Substitutions in a Small Helical Binder for a VapC Toxin

The target is a type II toxin-antitoxin system VapC family toxin from a Bacillota bacterium; the sequence shown may be one domain of it.

Target sequence: MVAVKVIDANIILRFLTNDLPEQANQAASLLQKLEEGMERAWLPDLFLTDIIWVLEGYYQQPRTQIREWITTILSLPGLEFSNKEIALTALDLYVENKIDWSDAFTASQMLAGGIKEIISFDQHFDRVKGVTRIEP

Starting binder, 89 residues: QNWNVLYLQIRQVIRSLENPELKKLAERIKEILEERKKNPKKKKKYNKQLKKVLKKLQKEFDKDKKPSKEARRFMKAFSSELKRFLKDN

Predicted starting complex, target first:
């Protein structure tokens, strides 16, 4: 019925940070429609990665805050994302295991897919239960 | 002040709660937030009420035997955000 549109990272960042209140209010109006199921929007994986990177690096937000904000975004019924449960699990790995977002997302995909082994020099993967790191 | 995140999050909590008594408490928090926004000179009064109702909602939520995974996520996110918002008052 309603055509799916892409939602850009800056819409979500304006909403979360409120740096520009007028644009933040415009973003809030859209996100309200997504919550009500009156609109549909696709958030690409790479844009979520951009959001988290900017929140952590530029806005200096603690990982627990980032998790709570991204959980709110991913839980919007009108928001489409590749696999919301994989991302929500990845947020817990990101916070609890203190591994960066791309590694946390990959580890979550591995766990969901039953993929147990990763070839990597990064010892941070040793922190993930159910994932075995192998060096070449 | 990021009222927009608080307002979205409390709606998510209300949508996710199946227990009508918990839902009533969450709706009460939403009402108090709206009244505080309208009456900024009374913020200390409303902050006290918000803390009281949030504490009761959390207590009764922890006693509930069957909250969904989604409800637990929303309660955690909202509780954290509201506590931070009240500290910044």
């Amino acid at each position: 019925m309603v055509a799916v549109k892409v939602i850009d990272a800056n819409i979500i960042l304006r909403f979360l940070t409120n740096d520009l209140p007028e644009q933040a209010n415009q973003a809030a109006s859209l996100l309200q429609k997504l919550e009500e199921g009156m609109e549909r929007a696709w958030l690409p994986d790479l844009f979520l990665t951009d959001i988290i990177w900017v929140l952590e690096g530029y806005y200096q937000q603690p990982r627990t805050q980032i998790r709570e904000w991204i959980t709110t975004i991913l839980s919007l019924p009108g928001l489409e994302f590749s696999n919301k449960e994989i991302a929500l699990t990845a947020l817990d790995l990101y916070v609890e295991n203190k591994i960066d977002w791309s590694d946390a997302f990959t580890a979550s995909q591995m766990l969901a897919g039953g993929i147990k082994e990763i070839i990597s020099f990064d010892q941070h993967f040793d922190r993930v239960k159910g994932v075995t790191r192998i060096e070449p | 002040q990021n009222w927009n995140v608080l307002y979205l999050q409390i709606r998510q909590v209300i949508r996710s709660l199946e227990n009508p008594e918990l839902k009533k408490l969450a709706e009460r928090i939403k009402e108090i937030l709206e009244e505080r926004k309208k009456n900024p000179k009374k913020k200390k009064k409303y902050n006290k009420q918000l803390k009281k109702v949030l504490k009761k909602l959390q207590k009764e939520f922890d006693k509930d035997k069957k909250p969904s995974k989604e409800a637990r996520r929303f309660m955690k996110a909202f509780s954290s955000e509201l506590k931070r918002f009240l500290k910044d008052n």

Nothing here was tested in a laboratory: the structures and the effects on binding are all computed by a model.

Step 1 takes the starting binder as the parent sequence. What follows from glutamine 1 to phenylalanine and glutamine 12 to glutamate? Binder Gln1, in the leading loop, uses its backbone to hydrogen-bond target Asn18. Gln12, in the first helix, hydrogen-bonds the backbone of target Thr72 through its side chain and packs against that residue.

Prediction: the modelled interaction gets much weaker, so the parent sequence stays. Phe1 makes only slight contact with Asn18, and Glu12 keeps the packing on Thr72 but not the hydrogen bond. Losing those polar contacts probably matters, though the two substitutions cannot be separated.

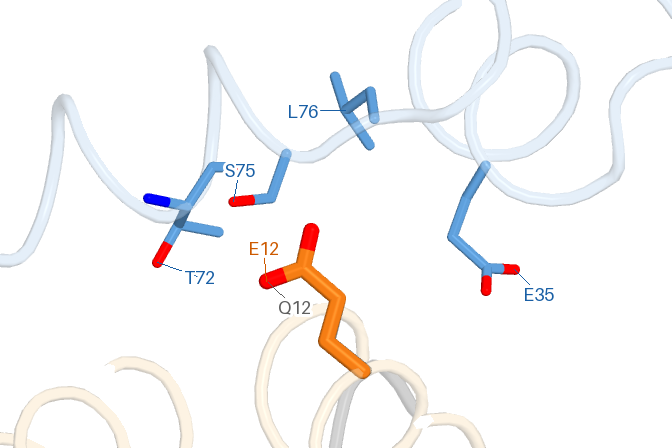
Glutamine 12 to glutamate near target Glu35, Thr72, Ser75 and Leu76, with the old side chain gray, the new one orange and the target blue. Only one of the repeated predictions is pictured each time, with dashes for its possible hydrogen bonds; a bond that most other predictions lack is treated as absent in the text.

Step 2 makes three substitutions in the first helix: leucine 8 to glutamate, glutamine 9 to threonine and glutamine 12 to lysine. Binder Leu8 packs among target Phe15, Glu35, Thr72 and Leu76, while Gln9 and Gln12 both hydrogen-bond and pack at Thr72. Can the helix carry these changes?

Prediction: the variant is far less likely to bind, by the model, and is dropped. The model finds no clear placement for it, so new contacts cannot be read. A likely factor is the charge put where an oily side chain had met Phe15 and Leu76.

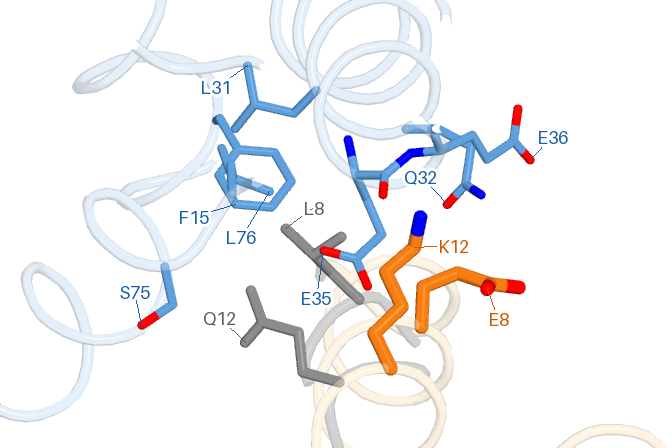
Leucine 8 to glutamate and glutamine 12 to lysine, laid onto the earlier design's pose, near target Phe15, Glu35 and Leu76.

Step 3 pairs valine 5 to serine, in the first helix, with lysine 76 to arginine, in the fourth. Binder Val5 packs on target Phe15 and Leu16; Lys76 sits near target Arg67, which has the same charge. Does the pair help?

Prediction: the modelled interaction gets weaker, and the parent sequence is kept. Arg76 gains a salt bridge with target Glu68, but Ser5 touches Phe15 alone, and contacts from binder Asn2 and Arg11 are lost too. The smaller, more polar Ser5 may cost more than Arg76 brings.

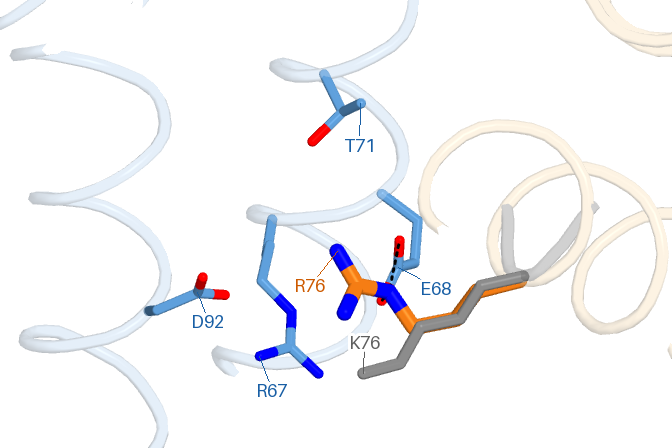
Lysine 76 to arginine near target Arg67, Glu68, Thr71 and Asp92.

Step 4 tries leucine 8 to phenylalanine, arginine 73 to lysine and alanine 77 to serine. Binder Leu8 fills the same oily patch as before. In the fourth helix, Arg73 packs on target Thr71 and Leu88 and forms a salt bridge with Glu85, and Ala77 packs on Glu68. Would a larger ring at position 8 be welcome?

Prediction: the variant is much less likely to bind, by the model, and is not carried forward. Its placement is again unclear. Phenylalanine may be too bulky for the space leucine fills, but the other two substitutions may share the blame.

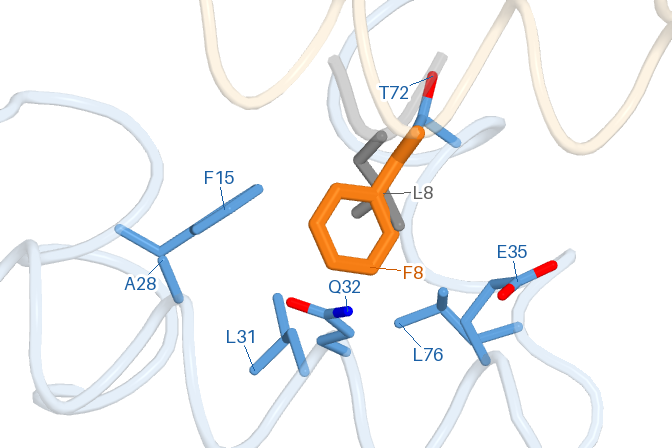
Leucine 8 to phenylalanine near target Phe15, Leu31, Glu35, Thr72 and Leu76.

Step 5 goes the other way in size: leucine 8 to serine, with arginine 11 to asparagine and lysine 69 to serine. Binder Arg11, in the first helix, packs on target Gln32 and pairs with Glu36; Lys69, in the fourth, makes only passing contact with Glu85. What happens?

Prediction: the modelled interaction gets far weaker, and the parent sequence remains. No dependable pose emerges. Serine is small and polar, so it probably cannot replace leucine's oily contact; the loss of charge at position 11 may add to this.

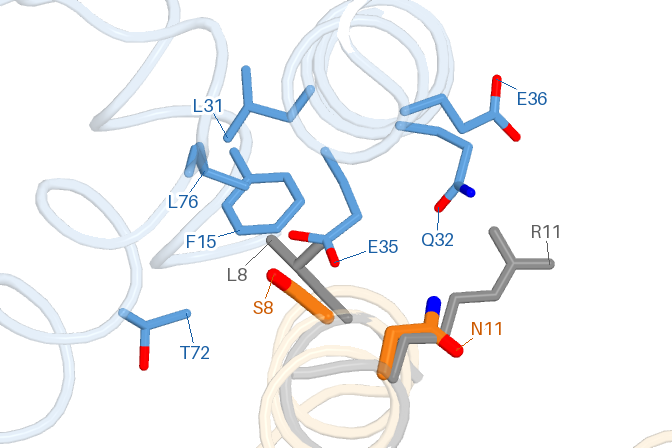
Leucine 8 to serine and arginine 11 to asparagine near target Phe15, Gln32, Glu35, Glu36 and Leu76.

Step 6 combines asparagine 4 to histidine, lysine 76 to arginine and arginine 84 to glutamine. Binder Asn4, in the first helix, packs on target Phe15 and Ala28 and hydrogen-bonds Asn25. Lys76 lies near Arg67, and Arg84, further along the fourth helix, hydrogen-bonds Gln65. Is this trio an improvement?

Prediction: yes, the variant is more likely to bind, by the model, and becomes the new parent sequence. His4 keeps all of Asn4's contacts, Arg76 again pairs with Glu68, and Gln84 has no lasting contact. The added salt bridge is a plausible source of the gain, but no single substitution is isolated.

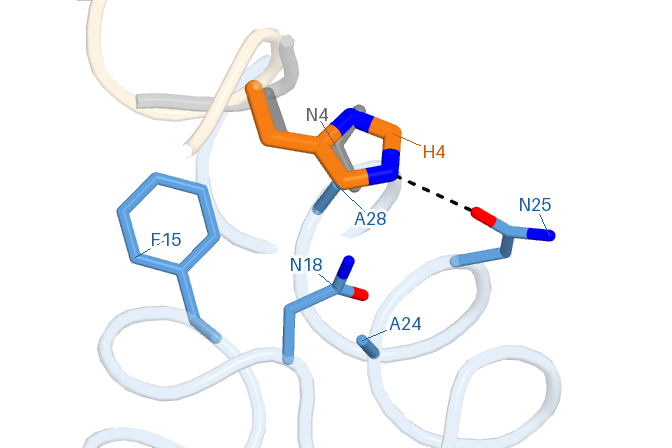
Asparagine 4 to histidine near target Phe15, Asn18, Ala24, Asn25 and Ala28.

Step 7 asks about arginine 11 to alanine with alanine 77 to methionine. In this parent sequence, binder Arg11 packs on and pairs with target Glu36, while Ala77 packs on Glu68. Does a longer side chain at 77 make up for a shorter one at 11?

Prediction: no, the modelled interaction gets weaker, and the pair is dropped. Met77 reaches Glu68, Thr71 and Thr72, yet binder Arg73 loses its salt bridge with Glu85. The extra bulk at 77 may disturb its neighbors, so more contact there does not mean a better design.

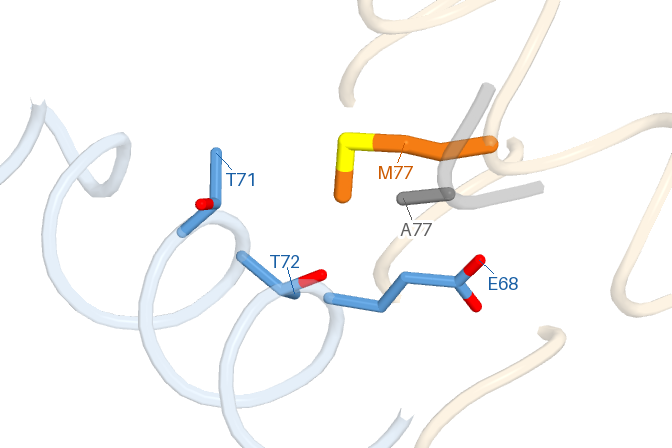
Alanine 77 to methionine near target Glu68, Thr71 and Thr72.

Step 8 tests glutamine 12 to arginine, lysine 69 to asparagine and arginine 76 back to lysine. Binder Gln12 holds the backbone of target Thr72, Lys69 pairs with Glu85, and Arg76 pairs with Glu68. How does the complex respond?

Prediction: it becomes far less likely to form, by the model, and the parent sequence stands. The pose is not settled. Two salt bridges are put at risk and the neutral amide at 12 is gone, any of which could contribute.

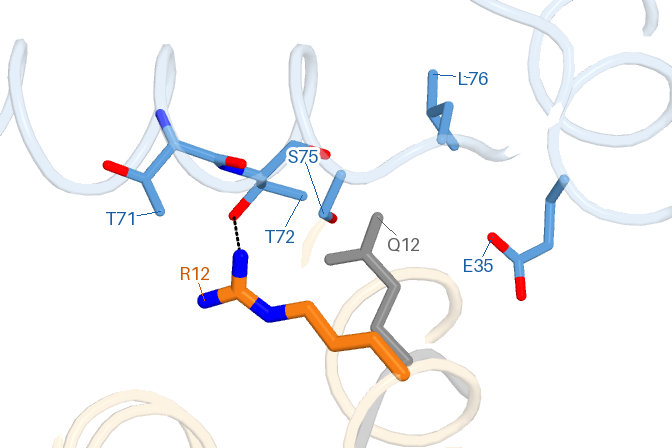
Glutamine 12 to arginine near target Glu35, Thr71, Thr72, Ser75 and Leu76.

Step 9 changes glutamine 9 to alanine and arginine 11 to phenylalanine, both in the first helix. Binder Gln9 hydrogen-bonds and packs on target Thr72; Arg11 pairs with Glu36. Can an aromatic ring stand in for the charge?

Prediction: the modelled interaction gets weaker, so neither substitution is kept. Ala9 hardly reaches Thr72, and Phe11 packs on Glu35 without a salt bridge. Losing the polar contact at 9 is one likely cause.

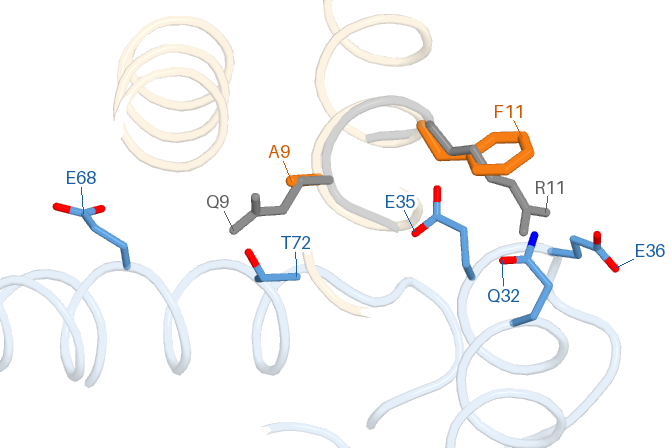
Arginine 11 to phenylalanine and glutamine 9 to alanine near target Gln32, Glu35, Glu36, Glu68 and Thr72.

Step 10 makes asparagine 2 to proline in the loop, and phenylalanine 74 to alanine and alanine 77 to arginine in the fourth helix. Binder Asn2 lightly touches target Leu16 and Asn18, Phe74 packs on Ser75, and Ala77 packs on Glu68. What is the result?

Prediction: the variant is much less likely to bind, by the model, and is set aside. Pro2 and Ala74 make no stable contact, and Arg77 packs on Thr71 instead of Glu68. Packing by binder Gln12 and Arg73 also goes, perhaps because the large Arg77 crowds the helices.

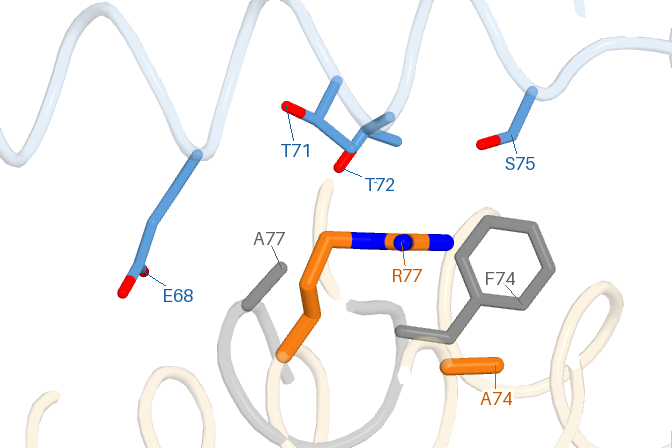
Alanine 77 to arginine and phenylalanine 74 to alanine near target Glu68, Thr71, Thr72 and Ser75.

Step 11 returns to positions 9 and 11 with glutamine 9 to serine and arginine 11 to tyrosine. As before, binder Gln9 hydrogen-bonds target Thr72 and Arg11 pairs with Glu36. Do these hydroxyl-bearing side chains serve better?

Prediction: they do not; the modelled interaction weakens and the parent sequence is retained. Ser9 and Tyr11 both make only faint contact. Serine is probably too short to replace glutamine's hydrogen bond.

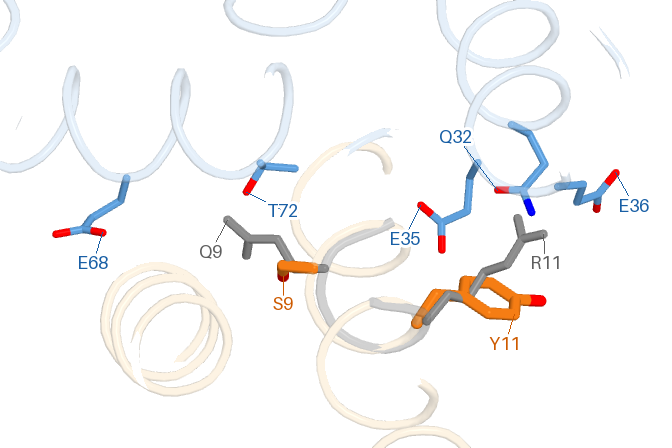
Arginine 11 to tyrosine and glutamine 9 to serine near target Gln32, Glu35, Glu36, Glu68 and Thr72.

Step 12 brings asparagine 2 to aspartate, arginine 15 to valine and phenylalanine 74 to tyrosine. Binder Arg15, in the first helix, forms a salt bridge with target Glu35, hydrogen-bonds the backbone of Ser75 and packs on Pro77. Asn2 makes light loop contacts, and Phe74 packs on Ser75. Is the set tolerated?

Prediction: the modelled interaction gets much weaker, and the set is rejected. Tyr74 gains a hydrogen bond to Ser75, but Val15 has no steady contact. Valine has no charge to offer Glu35, which probably outweighs the gain.

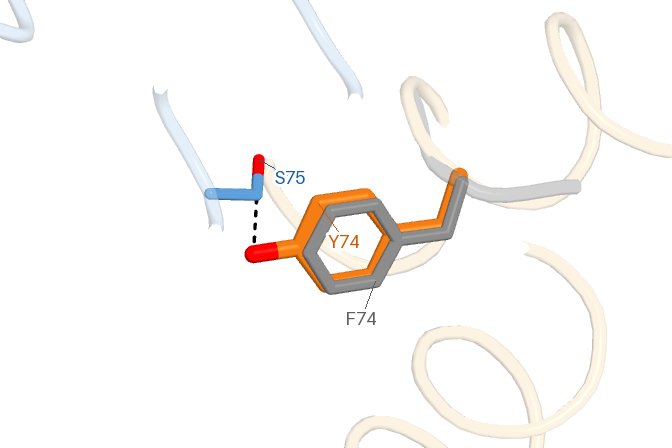
Phenylalanine 74 to tyrosine near target Ser75.

Step 13 tries leucine 8 to tyrosine, arginine 15 to methionine and phenylalanine 74 to leucine. Binder Leu8 now packs on target Leu31 as well as Phe15, Glu35, Thr72 and Leu76; Arg15 and Phe74 hold the contacts just described. Do these three fit?

Prediction: binding becomes far less likely, by the model, and nothing is carried forward. The placement is uncertain. Tyrosine is bulkier and more polar than leucine, and methionine cannot form Arg15's salt bridge; either could be involved.

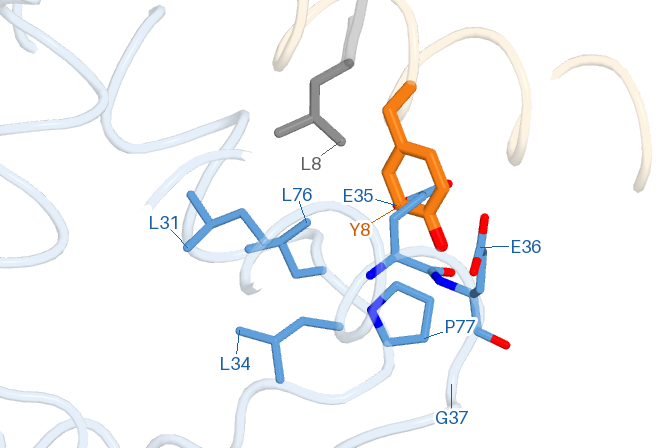
Leucine 8 to tyrosine, laid onto the earlier design's pose, near target Leu31, Glu35, Leu76 and Pro77.

Step 14 pairs arginine 11 to leucine with phenylalanine 74 to serine. Binder Arg11 packs on and pairs with target Glu36, and Phe74 packs on Ser75. What does giving up both side chains do?

Prediction: the modelled interaction gets stronger, and this variant becomes the parent sequence. Leu11 packs on Glu35, while Ser74 has no steady contact. The listed contacts shrink, so they do not explain the gain, nor can it be assigned to either substitution.

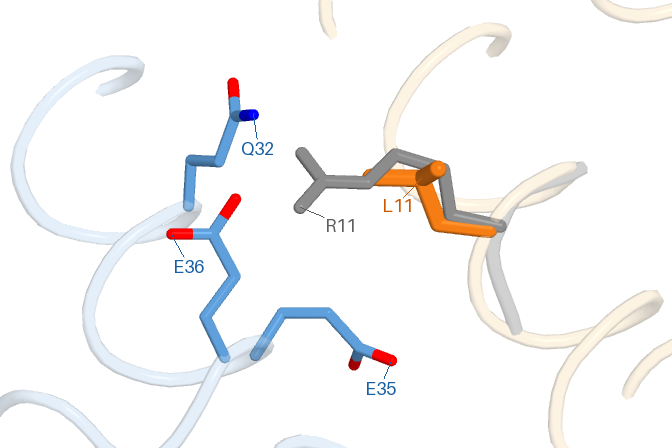
Arginine 11 to leucine near target Gln32, Glu35 and Glu36.

Step 15 looks at the fourth helix: lysine 69 to glutamine and aspartate 88 to glutamate. Binder Lys69 forms a salt bridge with target Glu85; Asp88 has no steady contact. How much does that salt bridge count for?

Prediction: little, it seems, as the variant is about as likely to bind, by the model, and the parent sequence stays. Neither Gln69 nor Glu88 holds a lasting contact. The salt bridge may be weak, or its loss may be offset elsewhere.

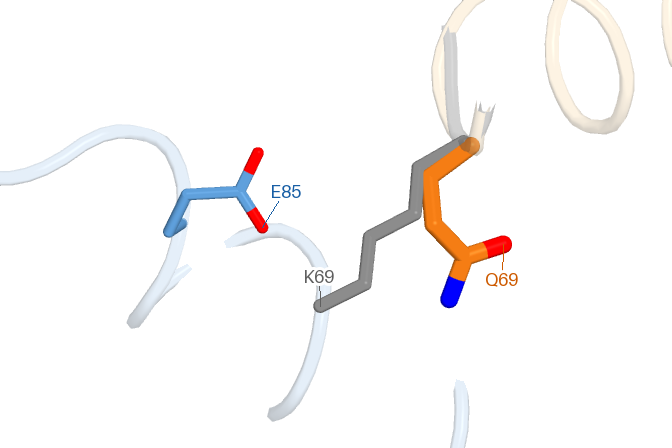
Lysine 69 to glutamine near target Glu85.

Step 16 repeats those two substitutions and adds lysine 66 to serine, in the loop before the fourth helix, where binder Lys66 has no steady target contact. Does the addition alter the picture?

Prediction: the modelled interaction is essentially unchanged, and the parent sequence is kept. Ser66 touches nothing lasting either, which fits its small effect.

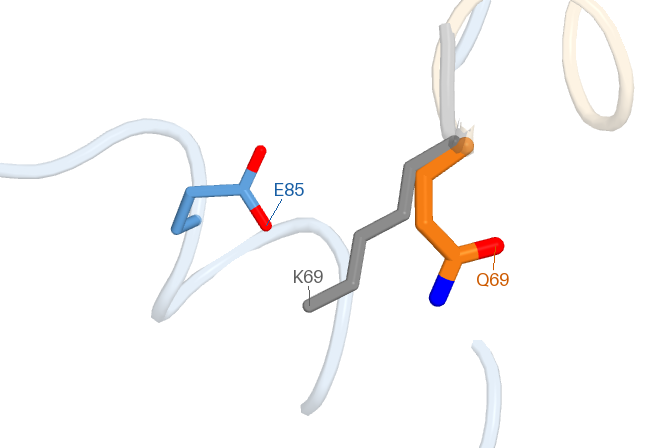
Lysine 69 to glutamine near target Glu85, in the variant that also changes lysine 66.

Step 17 tests leucine 8 to methionine with glutamine 12 to lysine. Binder Leu8 sits in its oily patch, and Gln12 now hydrogen-bonds both target Glu35 and the backbone of Thr72. Is methionine, also oily, close enough to leucine?

Prediction: the pair is far less likely to bind, by the model, and is discarded. No clear pose results. Lysine's charge in place of the amide may be to blame, or methionine's different shape; the pair does not say which.

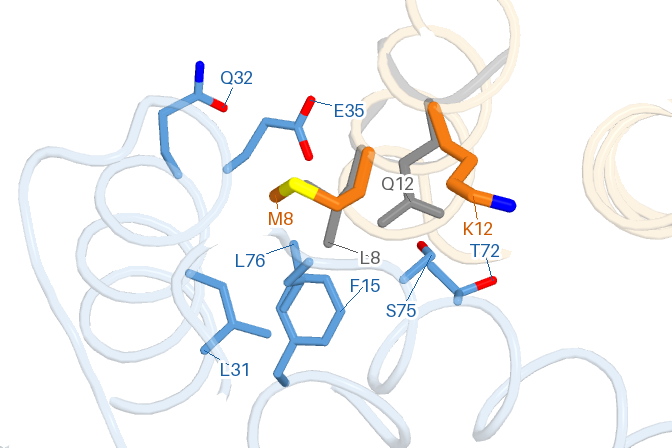
Leucine 8 to methionine and glutamine 12 to lysine near target Phe15, Leu31, Glu35, Thr72 and Leu76.

Step 18 makes glutamine 9 to isoleucine and alanine 77 to phenylalanine. Binder Gln9 hydrogen-bonds target Thr72, and Ala77 packs on Glu68. Can oily bulk at both places pay off?

Prediction: the modelled interaction gets weaker, and the parent sequence holds. Phe77 adds packing on Trp69, but Ile9 barely meets Thr72, and binder Lys69 and Arg73 both lose their salt bridges with Glu85. Isoleucine cannot replace the hydrogen bond, and Phe77 may be too large.

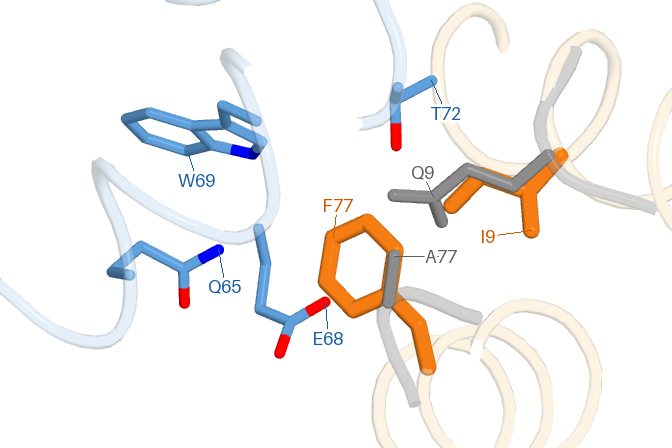
Alanine 77 to phenylalanine and glutamine 9 to isoleucine near target Gln65, Glu68, Trp69 and Thr72.

The best design overall is the variant from step 14. It differs from the starting binder by histidine 4, leucine 11, serine 74, arginine 76 and glutamine 84, and is more likely to bind than that start, by the model.

Final binder: QNWHVLYLQILQVIRSLENPELKKLAERIKEILEERKKNPKKKKKYNKQLKKVLKKLQKEFDKDKKPSKEARRSMRAFSSELKQFLKDN

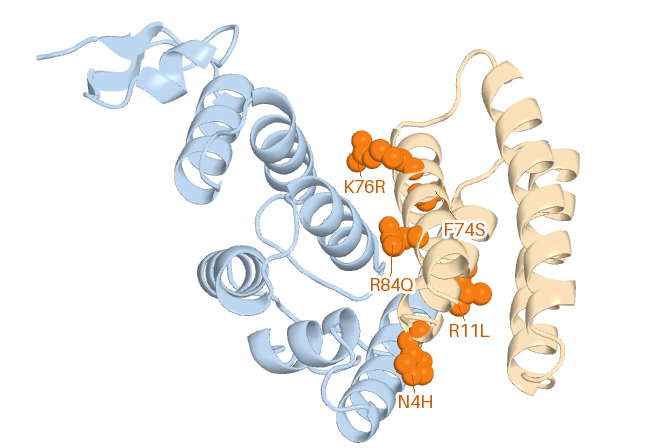
The whole final complex, with the target pale blue, the binder pale orange and the side chains that differ from the start as orange spheres.

What does this target want from a binder? The predictions favor a first helix with leucine at 8, set among target Phe15, Leu31 and Leu76; charged, small polar, aromatic and methionine replacements all fare much worse, though always alongside other substitutions. They favor glutamine at 9 and 12 for hydrogen bonds at Thr72, and arginine at 15 to pair with Glu35. Valine at 5 looks better than serine, and histidine is accepted at 4. Position 11 is subtler: leucine appears in the best design, while alanine, asparagine, phenylalanine and tyrosine appear only in weaker ones.

On the fourth helix, the predictions favor a small alanine at 77, since larger side chains add contacts without a predicted benefit. Arginine at 73 and 76 suits the acidic Glu85 and Glu68, though neither is tested alone. Lysine 69 seems replaceable by glutamine, and serine is accepted at 74. The broad advice is to avoid charge or bulk at 8, avoid losing the amides at 9 and 12, and not to judge a substitution by its number of contacts alone.